Variants of a minibinder against an XRE family transcriptional regulator

Target, an XRE family transcriptional regulator: MAKQMTFKDLYLREKEKPTPAQSFIEDIAELTKRSANTVRMWLQGKQTPDALAQSLIAEKFDIDVSTLFPEN

Starting binder: SEQKEKLLAEQPFLLRAFRRVLRDLVRNIQKVLNDPGMPGKKRKKTKRKIRENIRVLAGLKALYIESVKESLQ

The predicted pose of the binder on its target:
Amino acid sequence: MAKQMTFKDLYLREKEKPTPAQSFIEDIAELTKRSANTVRMWLQGKQTPDALAQSLIAEKFDIDVSTLFPEN
Amino acid sequence: SEQKEKLLAEQPFLLRAFRRVLRDLVRNIQKVLNDPGMPGKKRKKTKRKIRENIRVLAGLKALYIESVKESLQ
Repeated sequence: MAKQMTFKDLYLREKEKPTPAQSFIEDIAELTKRSANTVRMWLQGKQTPDALAQSLIAEKFDIDVSTLFPEN
Repeated sequence: SEQKEKLLAEQPFLLRAFRRVLRDLVRNIQKVLNDPGMPGKKRKKTKRKIRENIRVLAGLKALYIESVKESLQ
């Protein structure tokens, strides 16, 4: 017998989905081959992505590196 | 396979990233060659960017080659 999805099961599945912010962090981590924690450090300003990572992010969003990372 | 599909999508993306950095490299070289009045500080910074662009191009080439090798296995 196939397992049945209750209304509560549907809610719990939706609740477990990552938020848009978490999805962004995970996408950038996968793109740059870094951990999610590293991406969080970039967003906090505690670290800056290296030039290769910056170039990958720039291409993903079609935005110039100098615009995305103005303090380089 | 799902892995092969990701690798095949990755390859054109890496080529676009390469073209973007190559464009930046050409622009930076032209700034130095075409502006005889460029202040020394700005010239040194632009030359540093040229070196960085070259290093990034090498990194993108390596990523592309690795992606191709994996897709051929």

All structures and binding outcomes here are computed, not measured.

The binder mutant Ala9→Lys + Leu22→Ala + Glu52→Gln + Ser71→Glu is predicted to impair binding relative to the starting design, which remains the parent. Only position 52 makes steady contact, meeting target Ala51 before and after. Elsewhere, binder Arg20 loses some packing and binder Arg23 its salt bridge to target Asp64, with no clear link to any one substitution.

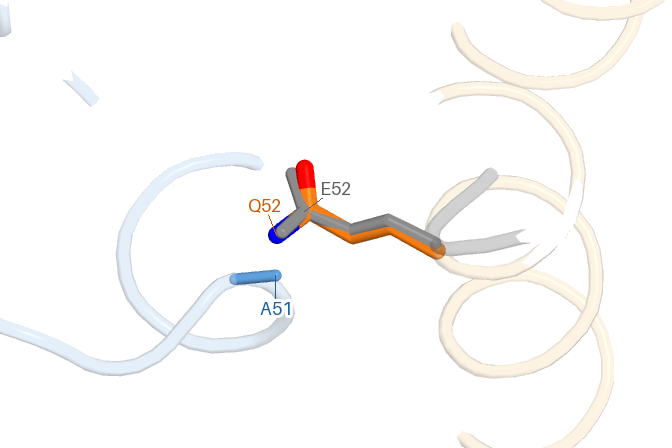
Glu52→Gln beside target Ala51, with the old side chain gray, the new one orange and the target blue. Each close-up shows one of several predicted models, with close polar atoms joined by dashes; the discussion ignores those that don't recur across predictions.

Val56→Ala is predicted to improve binding and becomes the parent. The smaller side chain, in the binder's second helix, keeps its contact with target Ala51 but releases target Leu52, while binder Leu63 gains target Leu56. Less bulk may let this helix settle more comfortably.

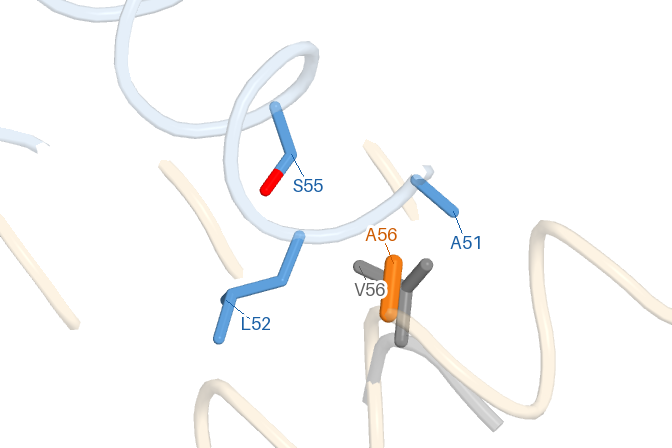
Val56→Ala with target Ala51, Leu52 and Ser55.

Lys45→His + Glu52→Lys + Leu60→Tyr + Leu63→Ile is predicted to impair binding greatly. Lys52 and Tyr60 add hydrogen bonds to target Gln54 and Ser55, but binder positions 13 and 63 lose target Leu56, and binder Arg20 loses its bridge to target Asp64. The new polar contacts apparently cannot make up the difference.

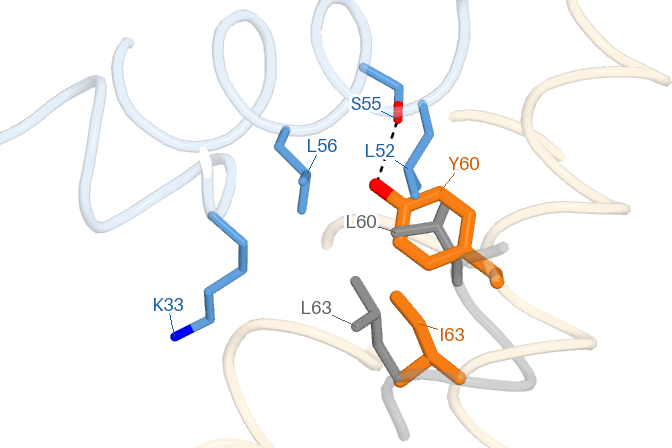
Leu60→Tyr + Leu63→Ile with target Leu52, Ser55 and Leu56.

Arg27→Ala + Glu52→Met is predicted to improve binding, and both are carried forward. Whereas Glu52 only grazed target Ala51, Met52 lies against target Ala51 and Asn72, plausibly a better setting for a flexible, nonpolar chain. Position 27 makes no lasting contact, and binder Lys6 gains a bridge to target Glu30, but neither substitution is tested alone.

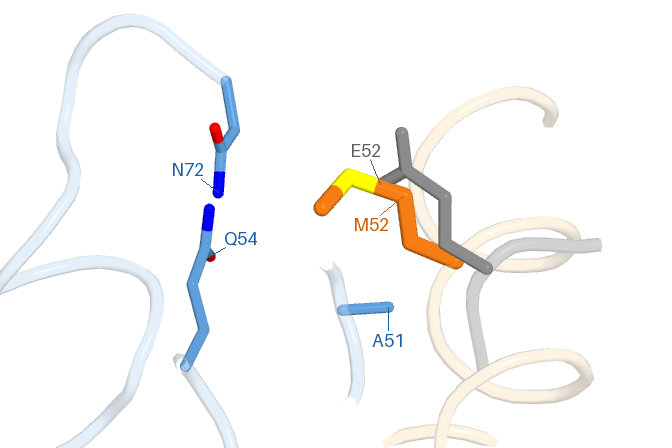
Glu52→Met with target Ala51, Gln54 and Asn72.

Phe13→Ile, in the first helix, is predicted to impair binding severely. The ring rests against target Leu31, Leu56, Glu59 and Lys60, whereas isoleucine merely brushes Glu59. Hydrophobicity alone seems insufficient without the ring's reach and broad face.

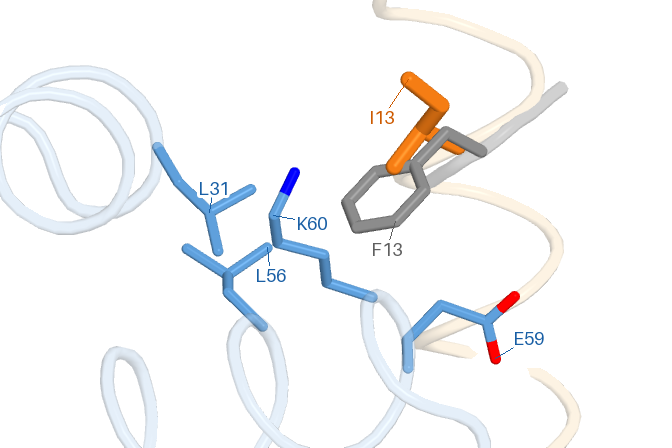
Phe13→Ile with target Leu31, Leu56, Glu59 and Lys60.

For Arg16→His + Arg20→Tyr + Arg55→Gln + Leu60→Asn, the prediction is greatly impaired binding. In the parent, Arg16 and Arg20 pair with target carboxylates, and Leu60 covers target Leu52 and Leu56. The mutant cannot be placed reliably, so the loss of both kinds of contact is an inference.

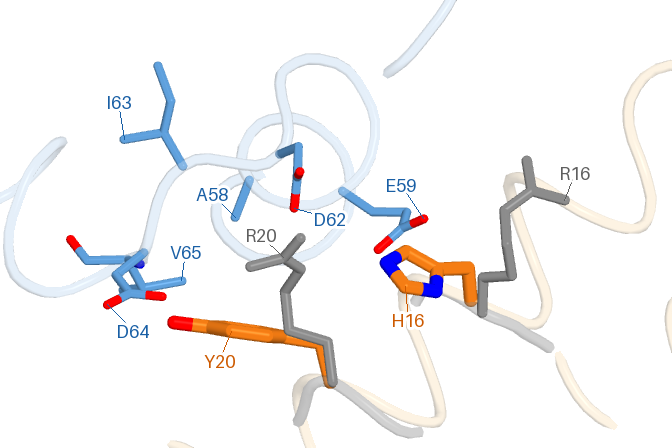
Arg20→Tyr + Arg16→His, laid onto the parent's pose, with target Glu59, Asp62 and Asp64.

Arg23→Tyr + Gly59→Phe is predicted to impair binding sharply, and its binding mode is uncertain. Tyrosine cannot reproduce the salt bridge to target Asp64, and phenylalanine may crowd target Leu52, which the glycine just skimmed.

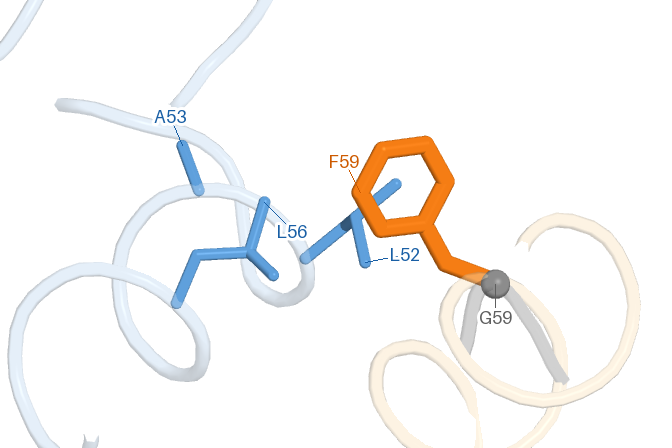
Gly59→Phe, laid onto the parent's pose, with target Leu52, Ala53 and Leu56.

Arg20→Lys is predicted to impair binding despite conserving the charge. Lysine still pairs with target Glu59 and Asp62, but gives up the bridge to target Asp64 and the packing against target Ala58 and Asp62. Arginine's longer reach and broad guanidinium group probably span this acidic cluster better.

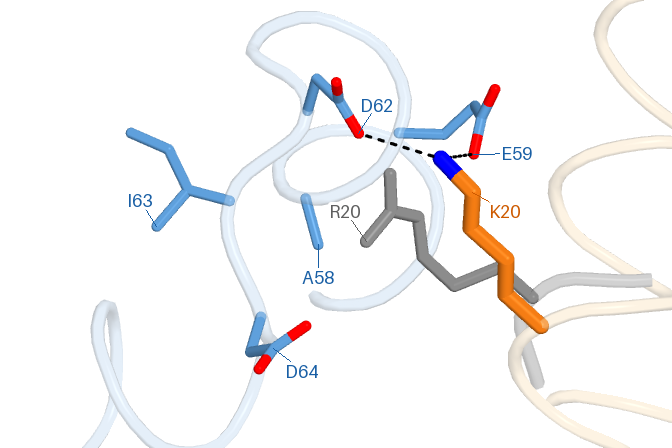
Arg20→Lys with target Ala58, Glu59, Asp62 and Asp64.

Lys6→Met + Glu10→Asp is predicted to impair binding. These first-helix positions lose their respective salt bridges to target Glu30 and Lys33. Methionine has no charge, and aspartate may be too short.

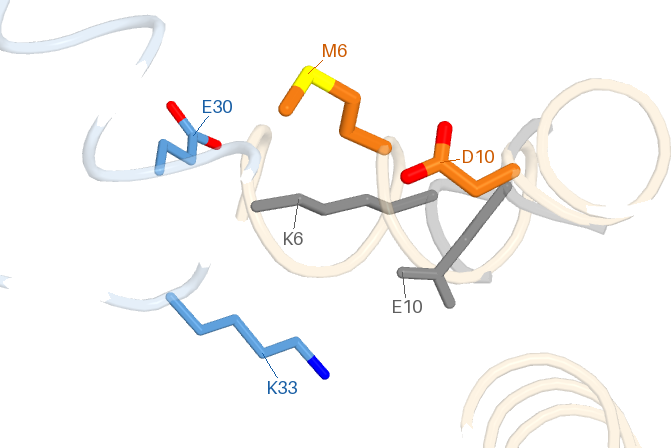
Lys6→Met + Glu10→Asp with target Glu30 and Lys33.

With Arg23→Lys + Ala56→Gly, predicted binding is greatly impaired. Lys23 misses target Asp64, and Gly56 lacks the methyl group that sat against target Ala51. Glycine may also loosen the helix, and new contacts elsewhere, with target Ser55, Ile63 and Ser66, do not compensate.

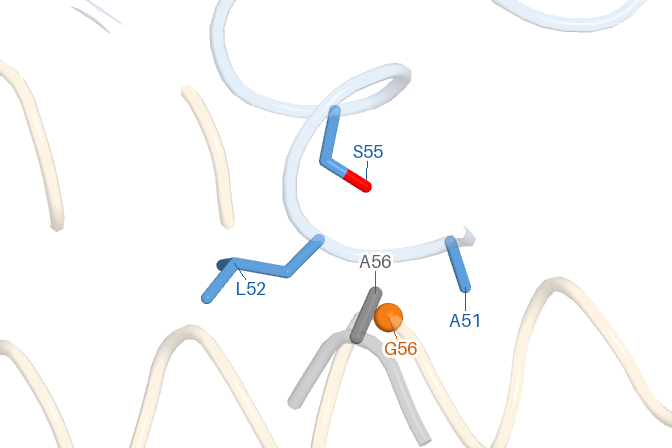
Ala56→Gly with target Ala51, Leu52 and Ser55.

Met52→Trp + Ala56→Tyr is predicted to impair binding severely, yielding no dependable model of the complex. Both parent residues adjoin target Ala51, where two large rings probably cannot fit.

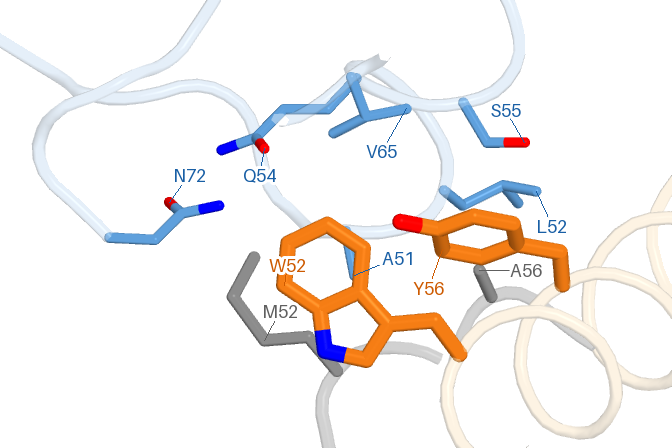
Ala56→Tyr + Met52→Trp with target Ala51, Leu52, Ser55 and Asn72.

Val21→Thr + Gly37→Lys + Ala62→Lys + Leu63→Met is predicted to improve binding, and all four pass into the parent. Leu63 by now contacts only target Leu52, while the longer Met63 also reaches target Lys33 and Leu56. The other three add no contacts, and binder Lys6 loses its bridge. Methionine's wider coverage is a plausible cause, though it is not isolated.

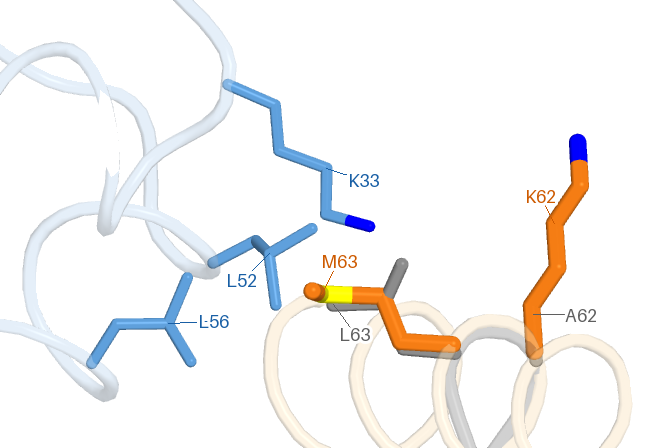
Leu63→Met + Ala62→Lys with target Lys33, Leu52 and Leu56.

Phe13→Leu + Arg16→Ile is predicted to impair binding greatly. The mutant's placement is unresolved, but it lacks both the ring that covered target Leu31 and Leu56 and a charge that paired with target Glu59.

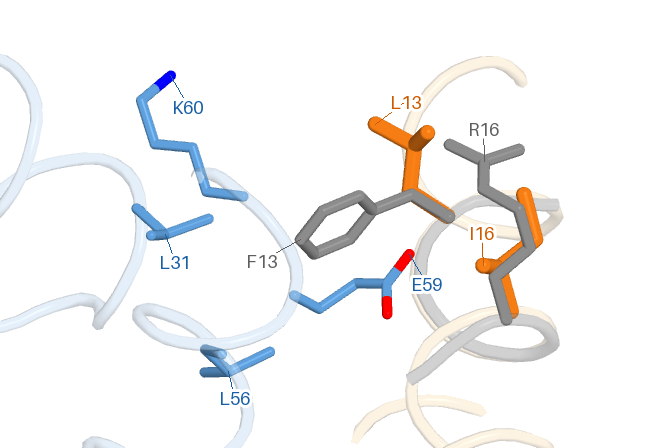
Phe13→Leu + Arg16→Ile with target Leu31, Leu56 and Glu59.

Phe13→Asp + Leu14→Lys + Lys45→Met + Arg48→Ser brings a large predicted impairment and no trustworthy docking. Charges at positions 13 and 14 probably suit target Leu56 poorly. The mutant also gives up Arg48, which lies along target Asn72 and hydrogen-bonds to its backbone.

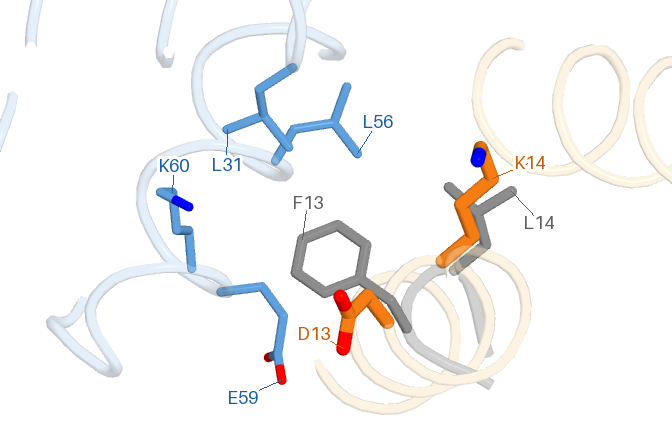
Phe13→Asp + Leu14→Lys with target Leu31, Leu56 and Glu59.

Gln3→Arg + Ala17→Val + Arg20→Lys + Met52→Glu is predicted to impair binding sharply. Val17 adds target Ser55 and Leu56 to alanine's contact with Glu59. However, Lys20 bridges only to target Glu59, Glu52 scarcely meets target Ala51, and binder Arg23 loses its bridge. These losses seem to outweigh any gain in packing.

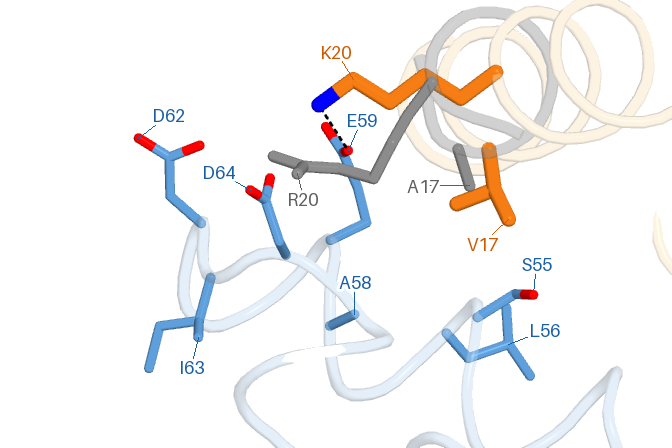
Arg20→Lys + Ala17→Val with target Ser55, Leu56, Glu59 and Asp62.

For Phe13→Leu + Arg16→Leu + Arg23→Leu + Arg48→Leu, binding is predicted to be greatly impaired. Leu13 and Leu16 touch only target Glu59, with no salt bridge, while positions 23 and 48 let go of target Asp64 and Asn72. Leucine appears to replace neither the ring's coverage nor the arginines' polar bonds.

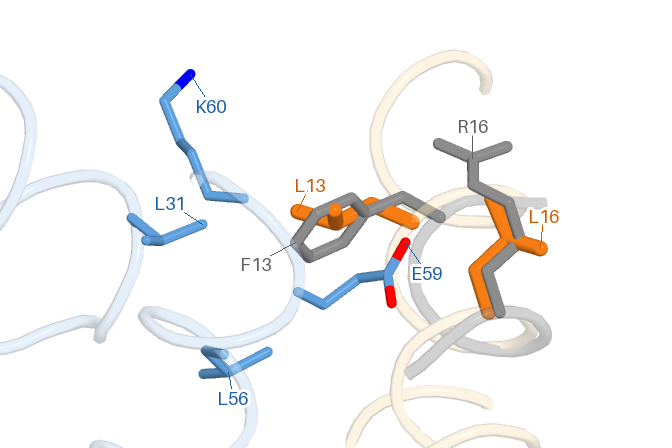
Phe13→Leu + Arg16→Leu with target Leu31, Leu56 and Glu59.

Glu10→Gln + Phe13→Leu + Arg16→Leu + Ala17→Val is predicted to impair binding severely. It removes the ring along with charged partners for target Lys33 and Glu59, and the model is too uncertain to show what replaces them.

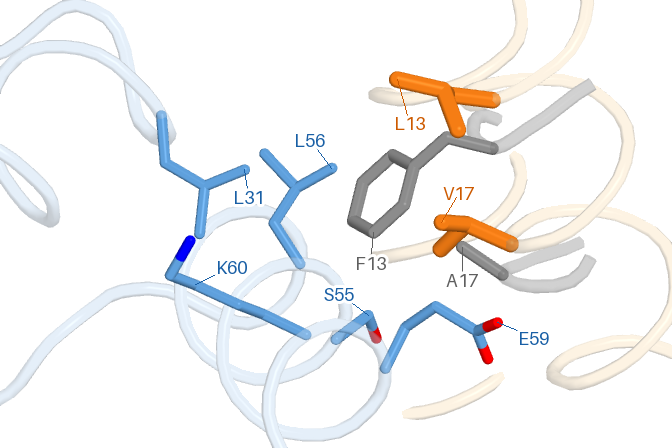
Phe13→Leu + Ala17→Val with target Leu31, Ser55, Leu56 and Glu59.

Ala17→His is predicted to impair binding greatly, leaving no convincing bound arrangement. The alanine sits against target Glu59, between binder Phe13 and Arg20, where an imidazole ring probably has too little room.

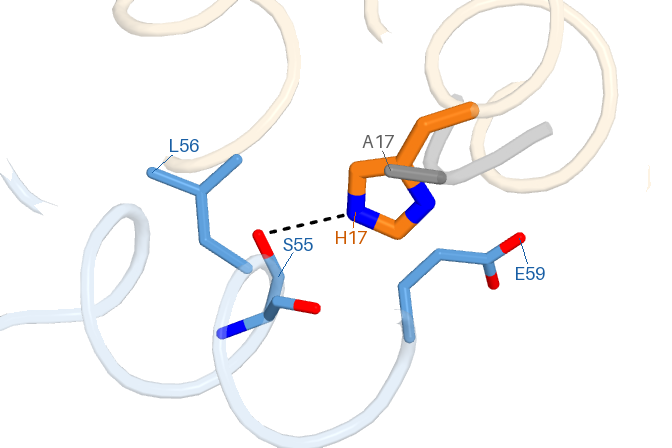
Ala17→His with target Ser55, Leu56 and Glu59.

Arg20→Ile + Lys45→Leu is predicted to impair binding sharply. Ile20 forms none of arginine's salt bridges and hardly reaches target Glu59, and binder Arg16, Arg23 and Leu60 also lose contacts. Position 45 is marginal before and after, so the missing arginine is the likelier cause.

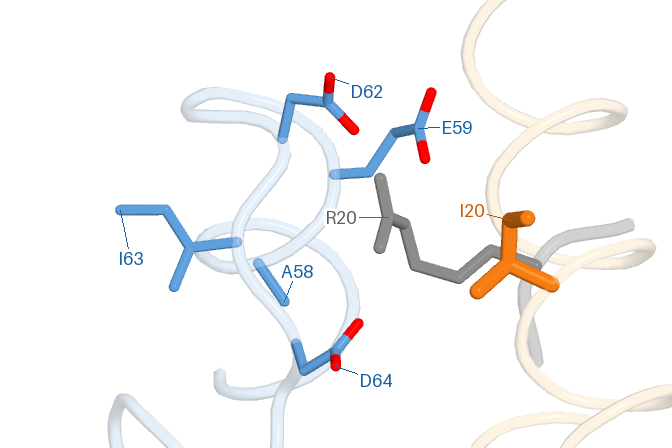
Arg20→Ile with target Glu59, Asp62 and Asp64.

The best design carries Val21→Thr + Arg27→Ala + Gly37→Lys + Glu52→Met + Val56→Ala + Ala62→Lys + Leu63→Met and is predicted to bind far better than the start: SEQKEKLLAEQPFLLRAFRRTLRDLVANIQKVLNDPKMPGKKRKKTKRKIRMNIRALAGLKKMYIESVKESLQ

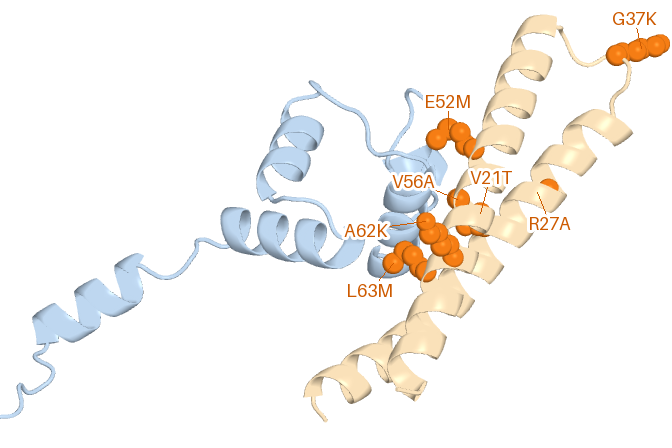
The final complex, with the target pale blue, the binder pale orange and side chains that differ from the start as orange spheres.

On the binder's first helix, the predictions favor an aromatic Phe13 over target Leu31, Leu56, Glu59 and Lys60, a small Ala17, and arginines at 16, 20 and 23 facing target Glu59, Asp62 and Asp64. Binder Glu10 supplies a partner for target Lys33. On the second helix, they favor nonpolar Met52, Ala56, Leu60 and Met63 along target Ala51, Leu52 and Leu56, with binder Arg48 beside target Asn72.

They disfavor replacing the ring at binder position 13, shortening or neutralizing the interface arginines, and adding bulk at 17 or 56, although glycine at 56 may go too far the other way. The evidence is firmest at positions 13, 17, 20 and 56, where single substitutions isolate the predicted effect.